# Designing a minibinder against a Pedobacter SecDF protein

The target is a SecDF P1 head subdomain domain-containing protein from Pedobacter.

Target sequence: MACVDNKSTGRQTKPEDGLISDAEHHIKDNPEIAQQKGPTLYTGWYYVVDSGKGIKRQLDKSKEIYFIDRHPIVTPSNFINLSIEENYEGGVEYCRLFMELDGPGSKLWAAATKKAIGKQLAFILDNRLLYVAPVFAQILNGMTVINLTNYSKEEFENFKTIIKSER

Starting binder sequence: KKVSIQEKLNAYDMIMLAILSNKDGKEKVLKEAMKEIKKQLEKKFGDDDDLKKKIEKIEKKLKKLLK

In silico complex, binder last:
Amino acid sequence: MACVDNKSTGRQTKPEDGLISDAEHHIKDNPEIAQQKGPTLYTGWYYVVDSGKGIKRQLDKSKEIYFIDRHPIVTPSNFINLSIEENYEGGVEYCRLFMELDGPGSKLWAAATKKAIGKQLAFILDNRLLYVAPVFAQILNGMTVINLTNYSKEEFENFKTIIKSER
Amino acid sequence: KKVSIQEKLNAYDMIMLAILSNKDGKEKVLKEAMKEIKKQLEKKFGDDDDLKKKIEKIEKKLKKLLK
């Protein structure tokens, strides 16, 4: 178990296809996020757990570190509607992505939001920790949301496309 | 002391969803949820918060819709 950095095996043979000339030269500026250690966290909502428990992830575009339970609460197969809302408030332009859950997902989400009162839940997009939300009360109707003040509408459209592709 | 705009938005959205998810529920359930929300909100953000006023506005609107 020595070399925990899976470079020898983690190079699973395949960088993604696409245009890589400039990207290759520029990519080194944040390789730690791209190669975060431990099992892959697939897209979904997760419990945030105490440090030293769960899988360590850095919040995207931040230095904040969280520990994520390995088992998702809900996954893209539970998302039946996705919609983007643009907002301007307090001098800040930002987007929300609403993700509505199916029946089974709604039950899981209601249980999770009840269990997590006073704690936090996390949204992972393809192994990236994008959002951590505090929980104040149970949510009964299967509605979930992320909002991110440092991402553009174009980035949110991309998030929506990725999530739809993973359903 | 300084709570970022993002932190306030995160809290507002989760509270908004919780309150609105009681749209078809009983007033007693909403009342218990609001009690917990206010407790946690005061613990995290204190008393004189614009967020608190926005949340109370949503609560008032929903209470008028419940039987």
């Amino acid at each position: 178990m020595a070399c925990v950095d899976n470079k020898s095996t983690g190079r699973q043979t395949k960088p993604e296809d696409g245009l890589i000339s400039d990207a290759e030269h520029h990519i080194k500026d944040n390789p730690e996020i791209a190669q975060q250690k431990g099992p892959t966290l697939y897209t979904g909502w997760y419990y945030v757990v105490d440090s030293g428990k769960g899988i360590k992830r850095q919040l995207d575009k931040s230095k904040e570190i969280y520990f994520i339970d390995r088992h998702p609460i809900v996954t893209p197969s539970n998302f039946i509607n996705l919609s983007i809302e643009e907002n301007y408030e307090g001098g800040v332009e930002y987007c929300r992505l609403f993700m509505e859950l199916d029946g089974p997902g709604s039950k899981l989400w209601a249980a999770a939001t009840k269990k997590a009162i006073g704690k936090q839940l996390a949204f992972i997009l393809d192994n990236r920790l994008l959002y951590v939300a505090p929980v104040f009360a149970q949510i009964l109707n299967g509605m979930t949301v992320i909002n991110l003040t440092n991402y553009s509408k174009e980035e949110f459209e991309n998030f929506k496309t990725i999530i739809k592709s993973e359903r | 002391k300084k709570v970022s705009i993002q932190e306030k938005l995160n809290a507002y959205d989760m509270i908004m969803l919780a309150i609105l998810s009681n749209k078809d529920g009983k007033e007693k359930v909403l009342k218990e949820a609001m009690k917990e929300i206010k407790k946690q909100l005061e613990k995290k953000f204190g008393d004189d918060d614009d967020l608190k006023k926005k949340i109370e506005k949503i609560e008032k609107k929903l209470k008028k819709l419940l039987k």

All structures, and the effect of every mutation, are inferred by computation rather than measured.

1. Valine in place of Ile15, in the binder's first helix, ranks worse than the starting design. Both side chains rest against the target's Phe136, but valine is one carbon shorter and probably covers the aromatic ring less well. Ile15 stays.

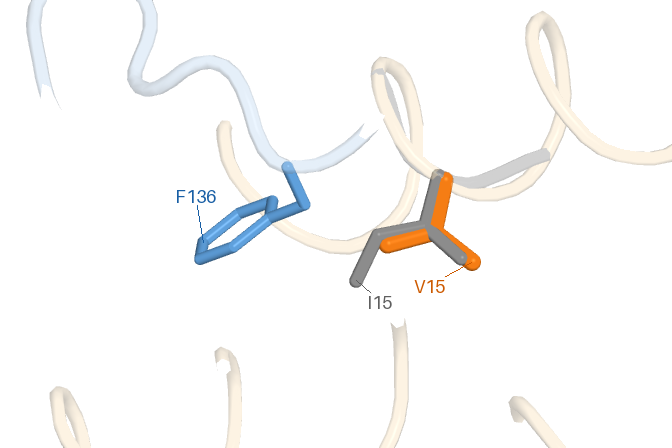
Valine in place of Ile15 beside the target's Phe136, with the old side chain gray, the new one orange and target residues blue. These views use one predicted model apiece and draw its polar contacts as dashes; the text follows the consensus of the predictions, so the two can differ.

2. With tryptophan in place of Tyr12, also in the first helix, the ranking hardly moves. Either ring only grazes the target's Arg96, so the extra bulk seems to find little use. The starting design is retained.

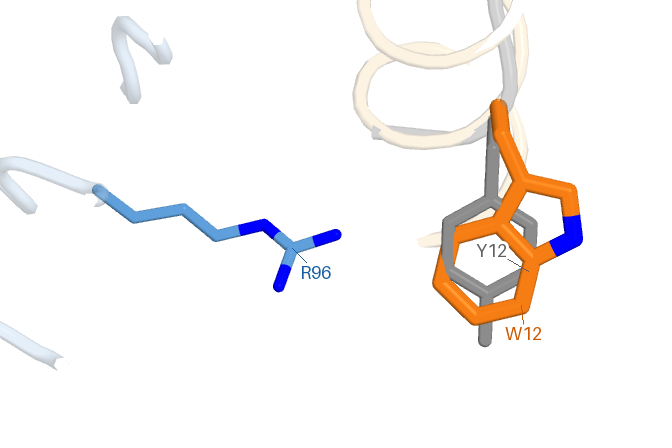
Tryptophan in place of Tyr12, with the target's Arg96.

3. Phenylalanine in place of Asn10 ranks far worse and is discarded. This first-helix asparagine lies against the target's Tyr131 and hydrogen-bonds to the backbone of its Val132. The variant has no reliable predicted placement, so its contacts cannot be read, but a large ring may not fit here.

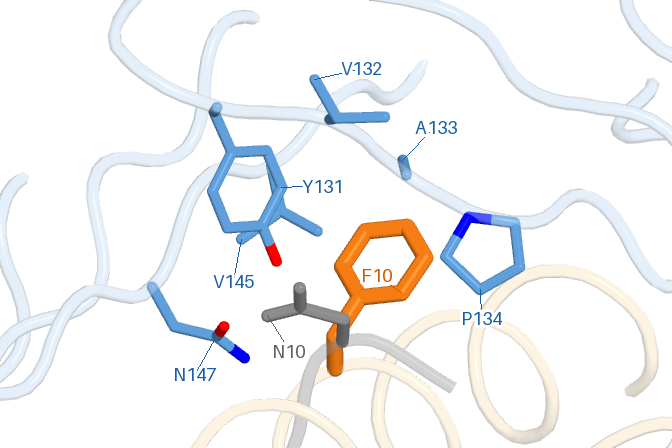
Phenylalanine in place of Asn10, with target residues including Tyr131, Val132 and Asn147.

4. Putting tryptophan in place of Leu17 gives a design that ranks worse. From the first helix, leucine nestles against the target's Ile139, Met143, Thr144 and Val145. Tryptophan reaches the target's Phe98 but gives up Thr144 and Val145, while the binder's Met16 loses its own contact with Phe98. The compact leucine appears to suit this largely nonpolar patch better, and it remains.

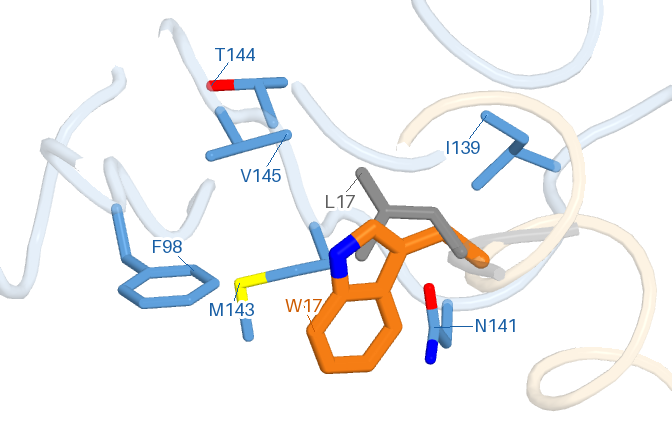
Tryptophan in place of Leu17, with target residues including Phe98, Ile139, Met143 and Val145.

5. Arginine in place of Leu9, in the first helix, ranks better. Leucine touches the target's Tyr94; arginine preserves that contact and extends to the target's Asn147. A long hydrocarbon stem with a polar tip plausibly suits this mixed aromatic and polar surface. The binder's Asn10 also trades its hydrogen bond to the target's Val132 for one to Asn147, although the binder's Gln6 lets go of the target's Thr149. This variant becomes the best design so far, and Arg9 is carried forward.

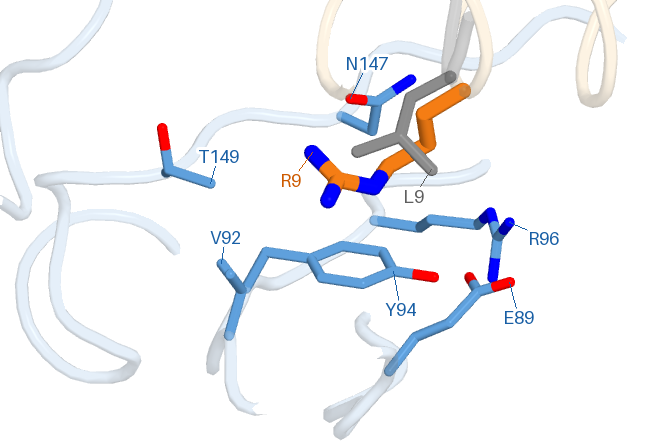
Arginine in place of Leu9, with the old binder laid onto the new pose and target residues including Tyr94, Asn147 and Thr149.

6. Methionines in place of both Lys1 and Lys44 leave the ranking about level with the best design so far. Position 1, at the binder's tip, makes no lasting target contact either way. In the second helix, Lys44 touches the target's Pro134, and methionine adds Gly118 and Phe136. Losses elsewhere, such as the contact between the binder's Met14 and the target's Ile139, may offset that gain. Neither mutation is kept.

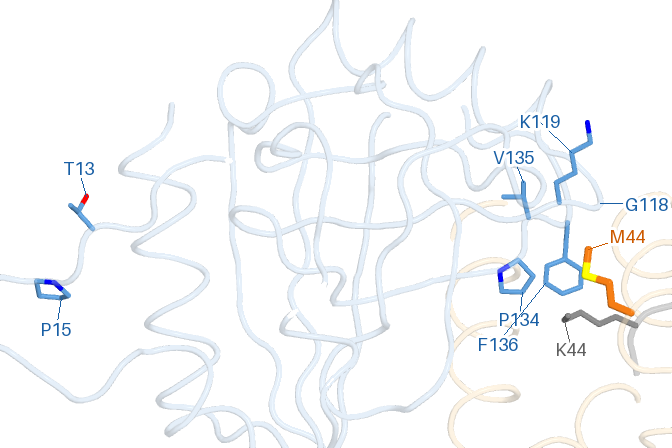
Methionine in place of Lys44, with target residues including Gly118, Pro134 and Phe136.

7. The variant with threonine in place of Ile37 ranks far worse. From the second helix, isoleucine covers the target's Phe136 and Ala137, whereas threonine reaches only Phe136. The binder's Asn10 and Met14 also slip off the target's Pro134. A smaller side chain bearing a hydroxyl is probably a poor partner for this hydrophobic loop surface, and Ile37 stays.

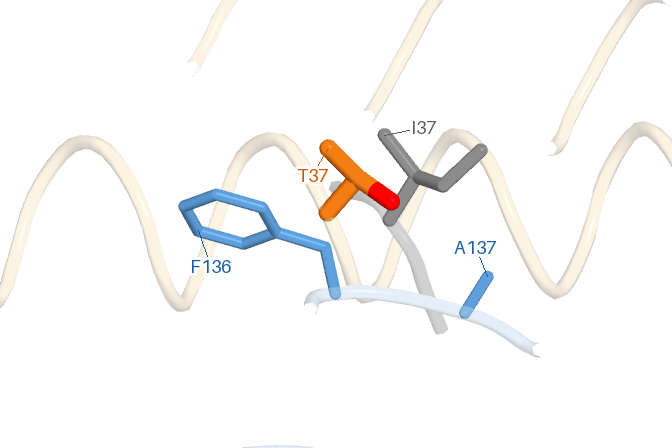
Threonine in place of Ile37, with the target's Phe136 and Ala137.

8. Tyrosine in place of Ile15 ranks far worse and is dropped. Although larger than isoleucine, it only brushes the target's Phe136. Together with the valine result, this suggests that the position needs a particular shape rather than simply more bulk.

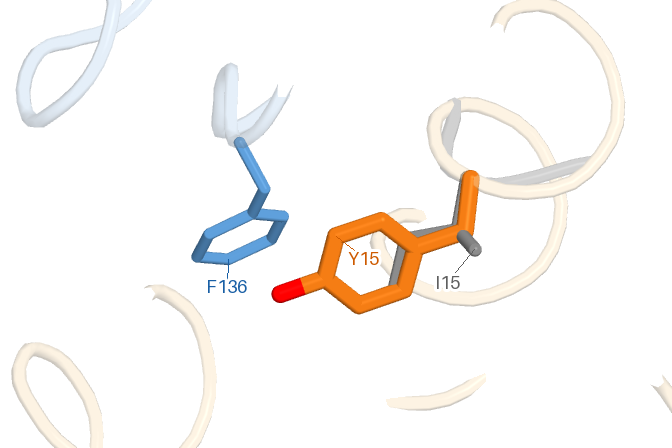
Tyrosine in place of Ile15, with the target's Phe136.

9. Proline in place of Lys2, together with glutamine in place of Glu7, ranks about the same. Neither the terminal loop position nor the first-helix position holds a steady contact with the target, before or after. The pair is not adopted.

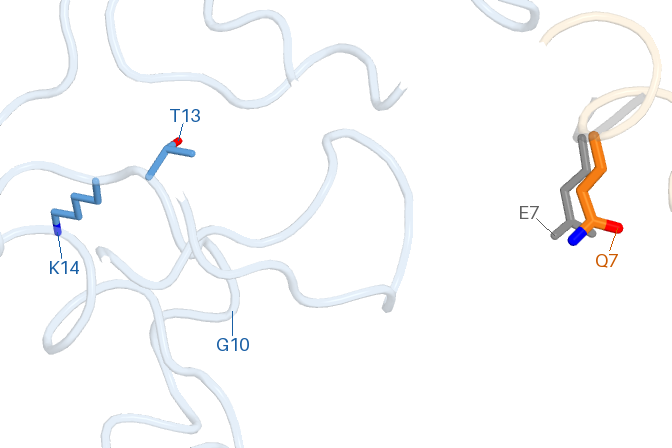
Glutamine in place of Glu7, with the target's Gly10, Thr13 and Lys14.

10. Asparagine in place of Lys1 makes no appreciable difference to the ranking. Like lysine and methionine, it forms no persistent target contact from the end of the chain. The best design so far is unchanged.

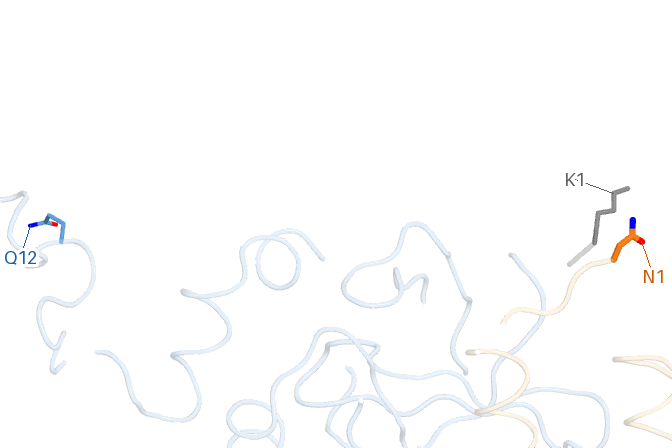
Asparagine in place of Lys1, with the target's Gln12.

11. With proline in place of Asn10, the design ranks roughly level. In the best design so far, asparagine hydrogen-bonds to the target's Tyr131 and Asn147 and lies against Tyr131 and Pro134. Proline retains only the nonpolar contact with Tyr131, while the binder's Gln40 gains a hydrogen bond to the backbone of the target's Val135. Asparagine's bonds therefore look dispensable, and phenylalanine's earlier setback more likely reflects size. Asn10 remains.

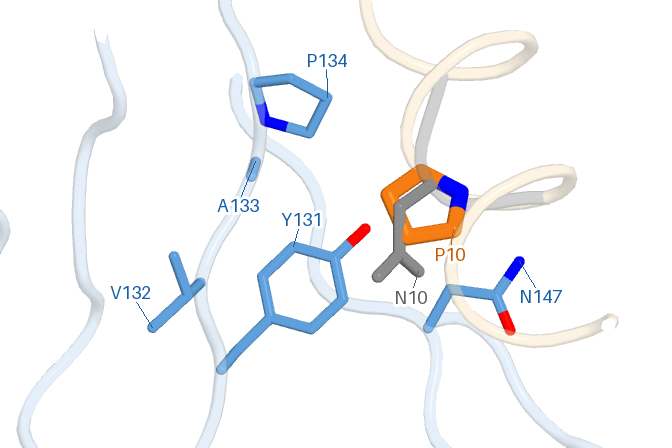
Proline in place of Asn10, with target residues including Tyr131, Pro134 and Asn147.

12. Glycine in place of Ala11, in the first helix, ranks neither better nor worse. Alanine's methyl group meets the target's Phe136, while glycine only skims Pro134 and Phe136. The methyl may contribute little, or a new hydrogen bond from the binder's Arg9 to the target's Asn147 may help compensate. The mutation is not kept.

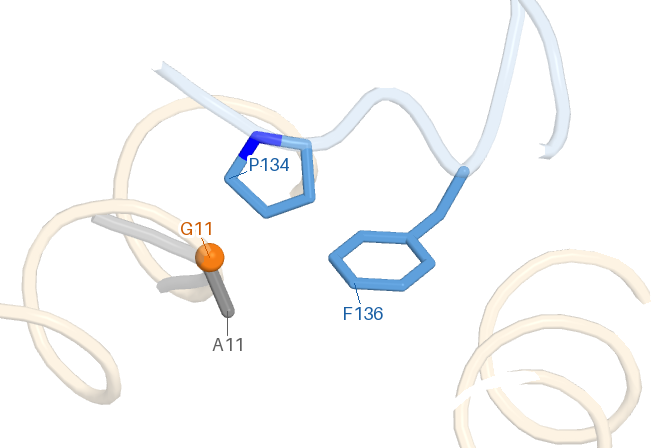
Glycine in place of Ala11, with the target's Pro134 and Phe136.

13. Arginine in place of Ile15 yields a variant that ranks far worse. It still lies against the target's Phe136, but the binder shifts position, and its Asn10 and Met14 lose the target's Pro134. A long, charged side chain apparently cannot reproduce isoleucine's compact hydrophobic fit. Ile15 is retained.

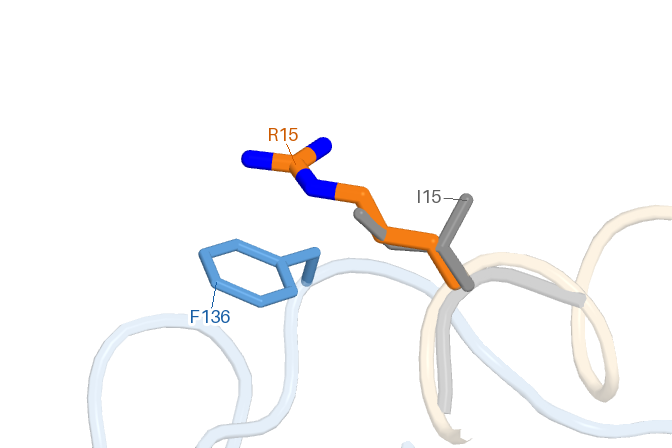
Arginine in place of Ile15, with the target's Phe136.

14. Leucines in place of both Arg9 and Ile58 rank worse. Position 58, in the third helix, has no regular target contact with either residue. Leu9 still touches the target's Tyr94 and hydrogen-bonds to Asn147 through its own backbone, but the binder's Asn10 loses its bonds to the target's Tyr131 and Asn147. The result agrees with the earlier gain from arginine alone, though an effect of Leu58 cannot be excluded. Both mutations are dropped.

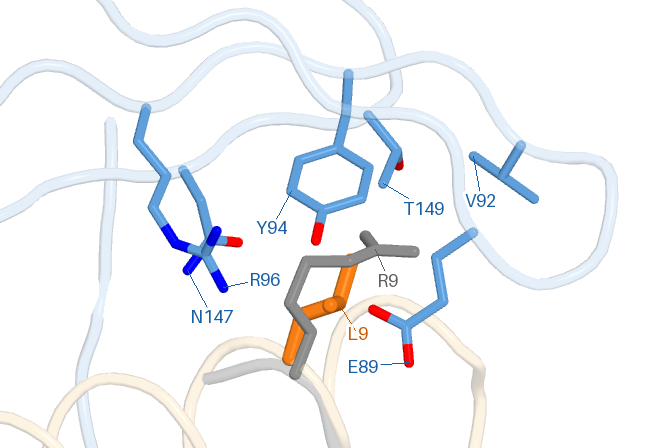
Leucine in place of Arg9, with target residues including Tyr94, Asn147 and Thr149.

15. The combination of asparagine in place of Val3 and serine in place of Leu20 ranks worse and is set aside. Position 3, in the terminal loop, has no stable target contact, and first-helix position 20 only grazes the target's Asn141 in both designs. The contacts do not explain the decline, and it cannot be assigned to either mutation.

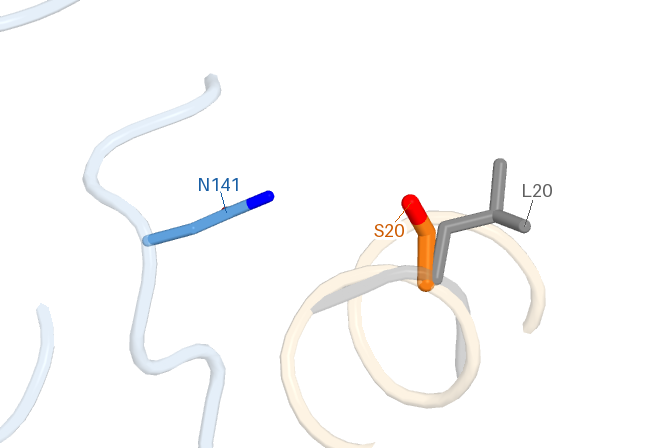
Serine in place of Leu20, with the target's Asn141.

16. Tyrosine in place of Leu17, with alanine in place of Ser21, ranks far worse, and the variant cannot be placed reliably on the target. Leu17 normally occupies the patch around the target's Ile139 and Val145. One helical turn on, Ser21 touches the target's Ile139, Leu140 and Asn141 and hydrogen-bonds to the Leu140 backbone. A ring may fit poorly at 17, as tryptophan suggests, and alanine lacks serine's hydroxyl, but these effects cannot be separated. Neither mutation is kept.

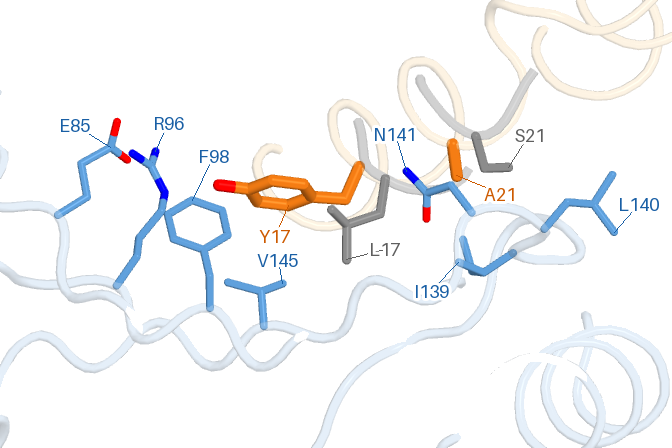
Tyrosine in place of Leu17 and alanine in place of Ser21, with target residues including Ile139, Leu140, Asn141 and Val145.

17. Tyrosine in place of Asn22, together with threonine in place of Glu36, ranks better. In the first helix, Asn22 scarcely reaches the target's Leu140, whereas tyrosine rests against it and hydrogen-bonds to the backbone of the target's Gln138. In the second helix, Glu36 lies against the target's Ile117, while threonine only brushes Ile117 and Phe136. Tyrosine's ring and hydroxyl offer a plausible explanation, but neither mutation is tested alone. Both are carried forward.

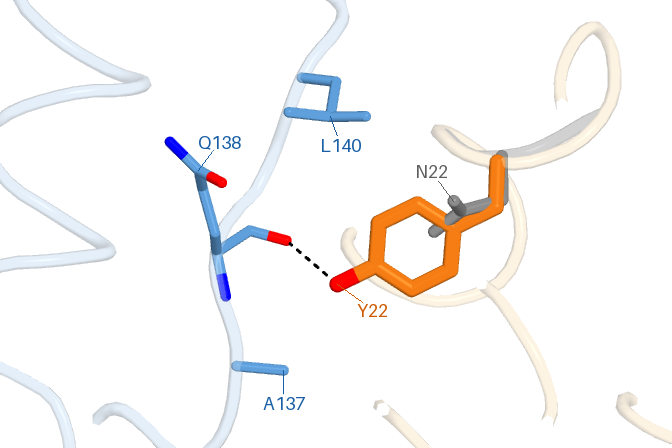
Tyrosine in place of Asn22, with the target's Ala137, Gln138 and Leu140.

This variant is the best overall. With Arg9, Tyr22 and Thr36, it ranks far better than the starting design, and its interface is predicted with confidence.

Final binder sequence: KKVSIQEKRNAYDMIMLAILSYKDGKEKVLKEAMKTIKKQLEKKFGDDDDLKKKIEKIEKKLKKLLK

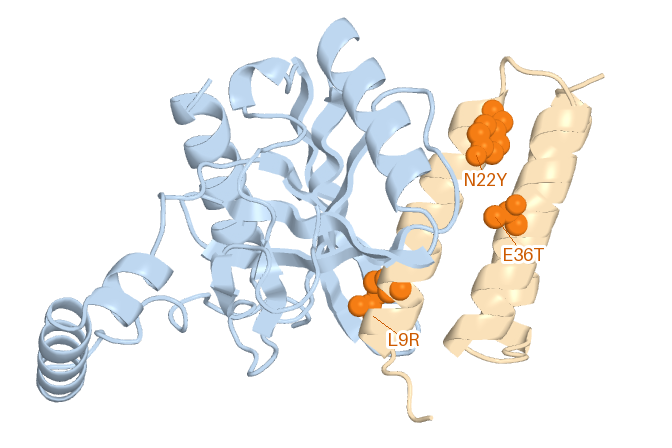
The whole final complex, with the target pale blue, the binder pale orange and side chains that differ from the start as orange spheres.

The predictions favor a binder that surrounds the target's Phe136 with well-fitted hydrophobic side chains. The binder's Ile15 and Ile37 are the sensitive positions there, accompanied by Ala11, Gln40, Leu41 and Phe45. Further along, the binder's Leu17 fits the patch formed by the target's Ile139, Met143, Thr144 and Val145, with the binder's Met14 and Ala18 nearby.

The rest of the modelled interface favors side chains with polar ends. Arginine at binder position 9 spans the target's Tyr94 and Asn147, and the binder's Gln6, Asn10 and Asp13 hydrogen-bond to Asn147. The binder's Asp13 and Lys54 form salt bridges with the target's Arg96 and Glu89, respectively, though neither is tested by mutation. The binder's Ser21 and Tyr22 hydrogen-bond to the backbone of the target's loop, with the benefit of Tyr22 seen only alongside Thr36.

The predictions disfavor large rings at binder positions 10, 15 and 17, valine or arginine at 15, and a small polar residue at 37. They show little preference among the residues tried at 1, 2, 7, 11, 12 and 44.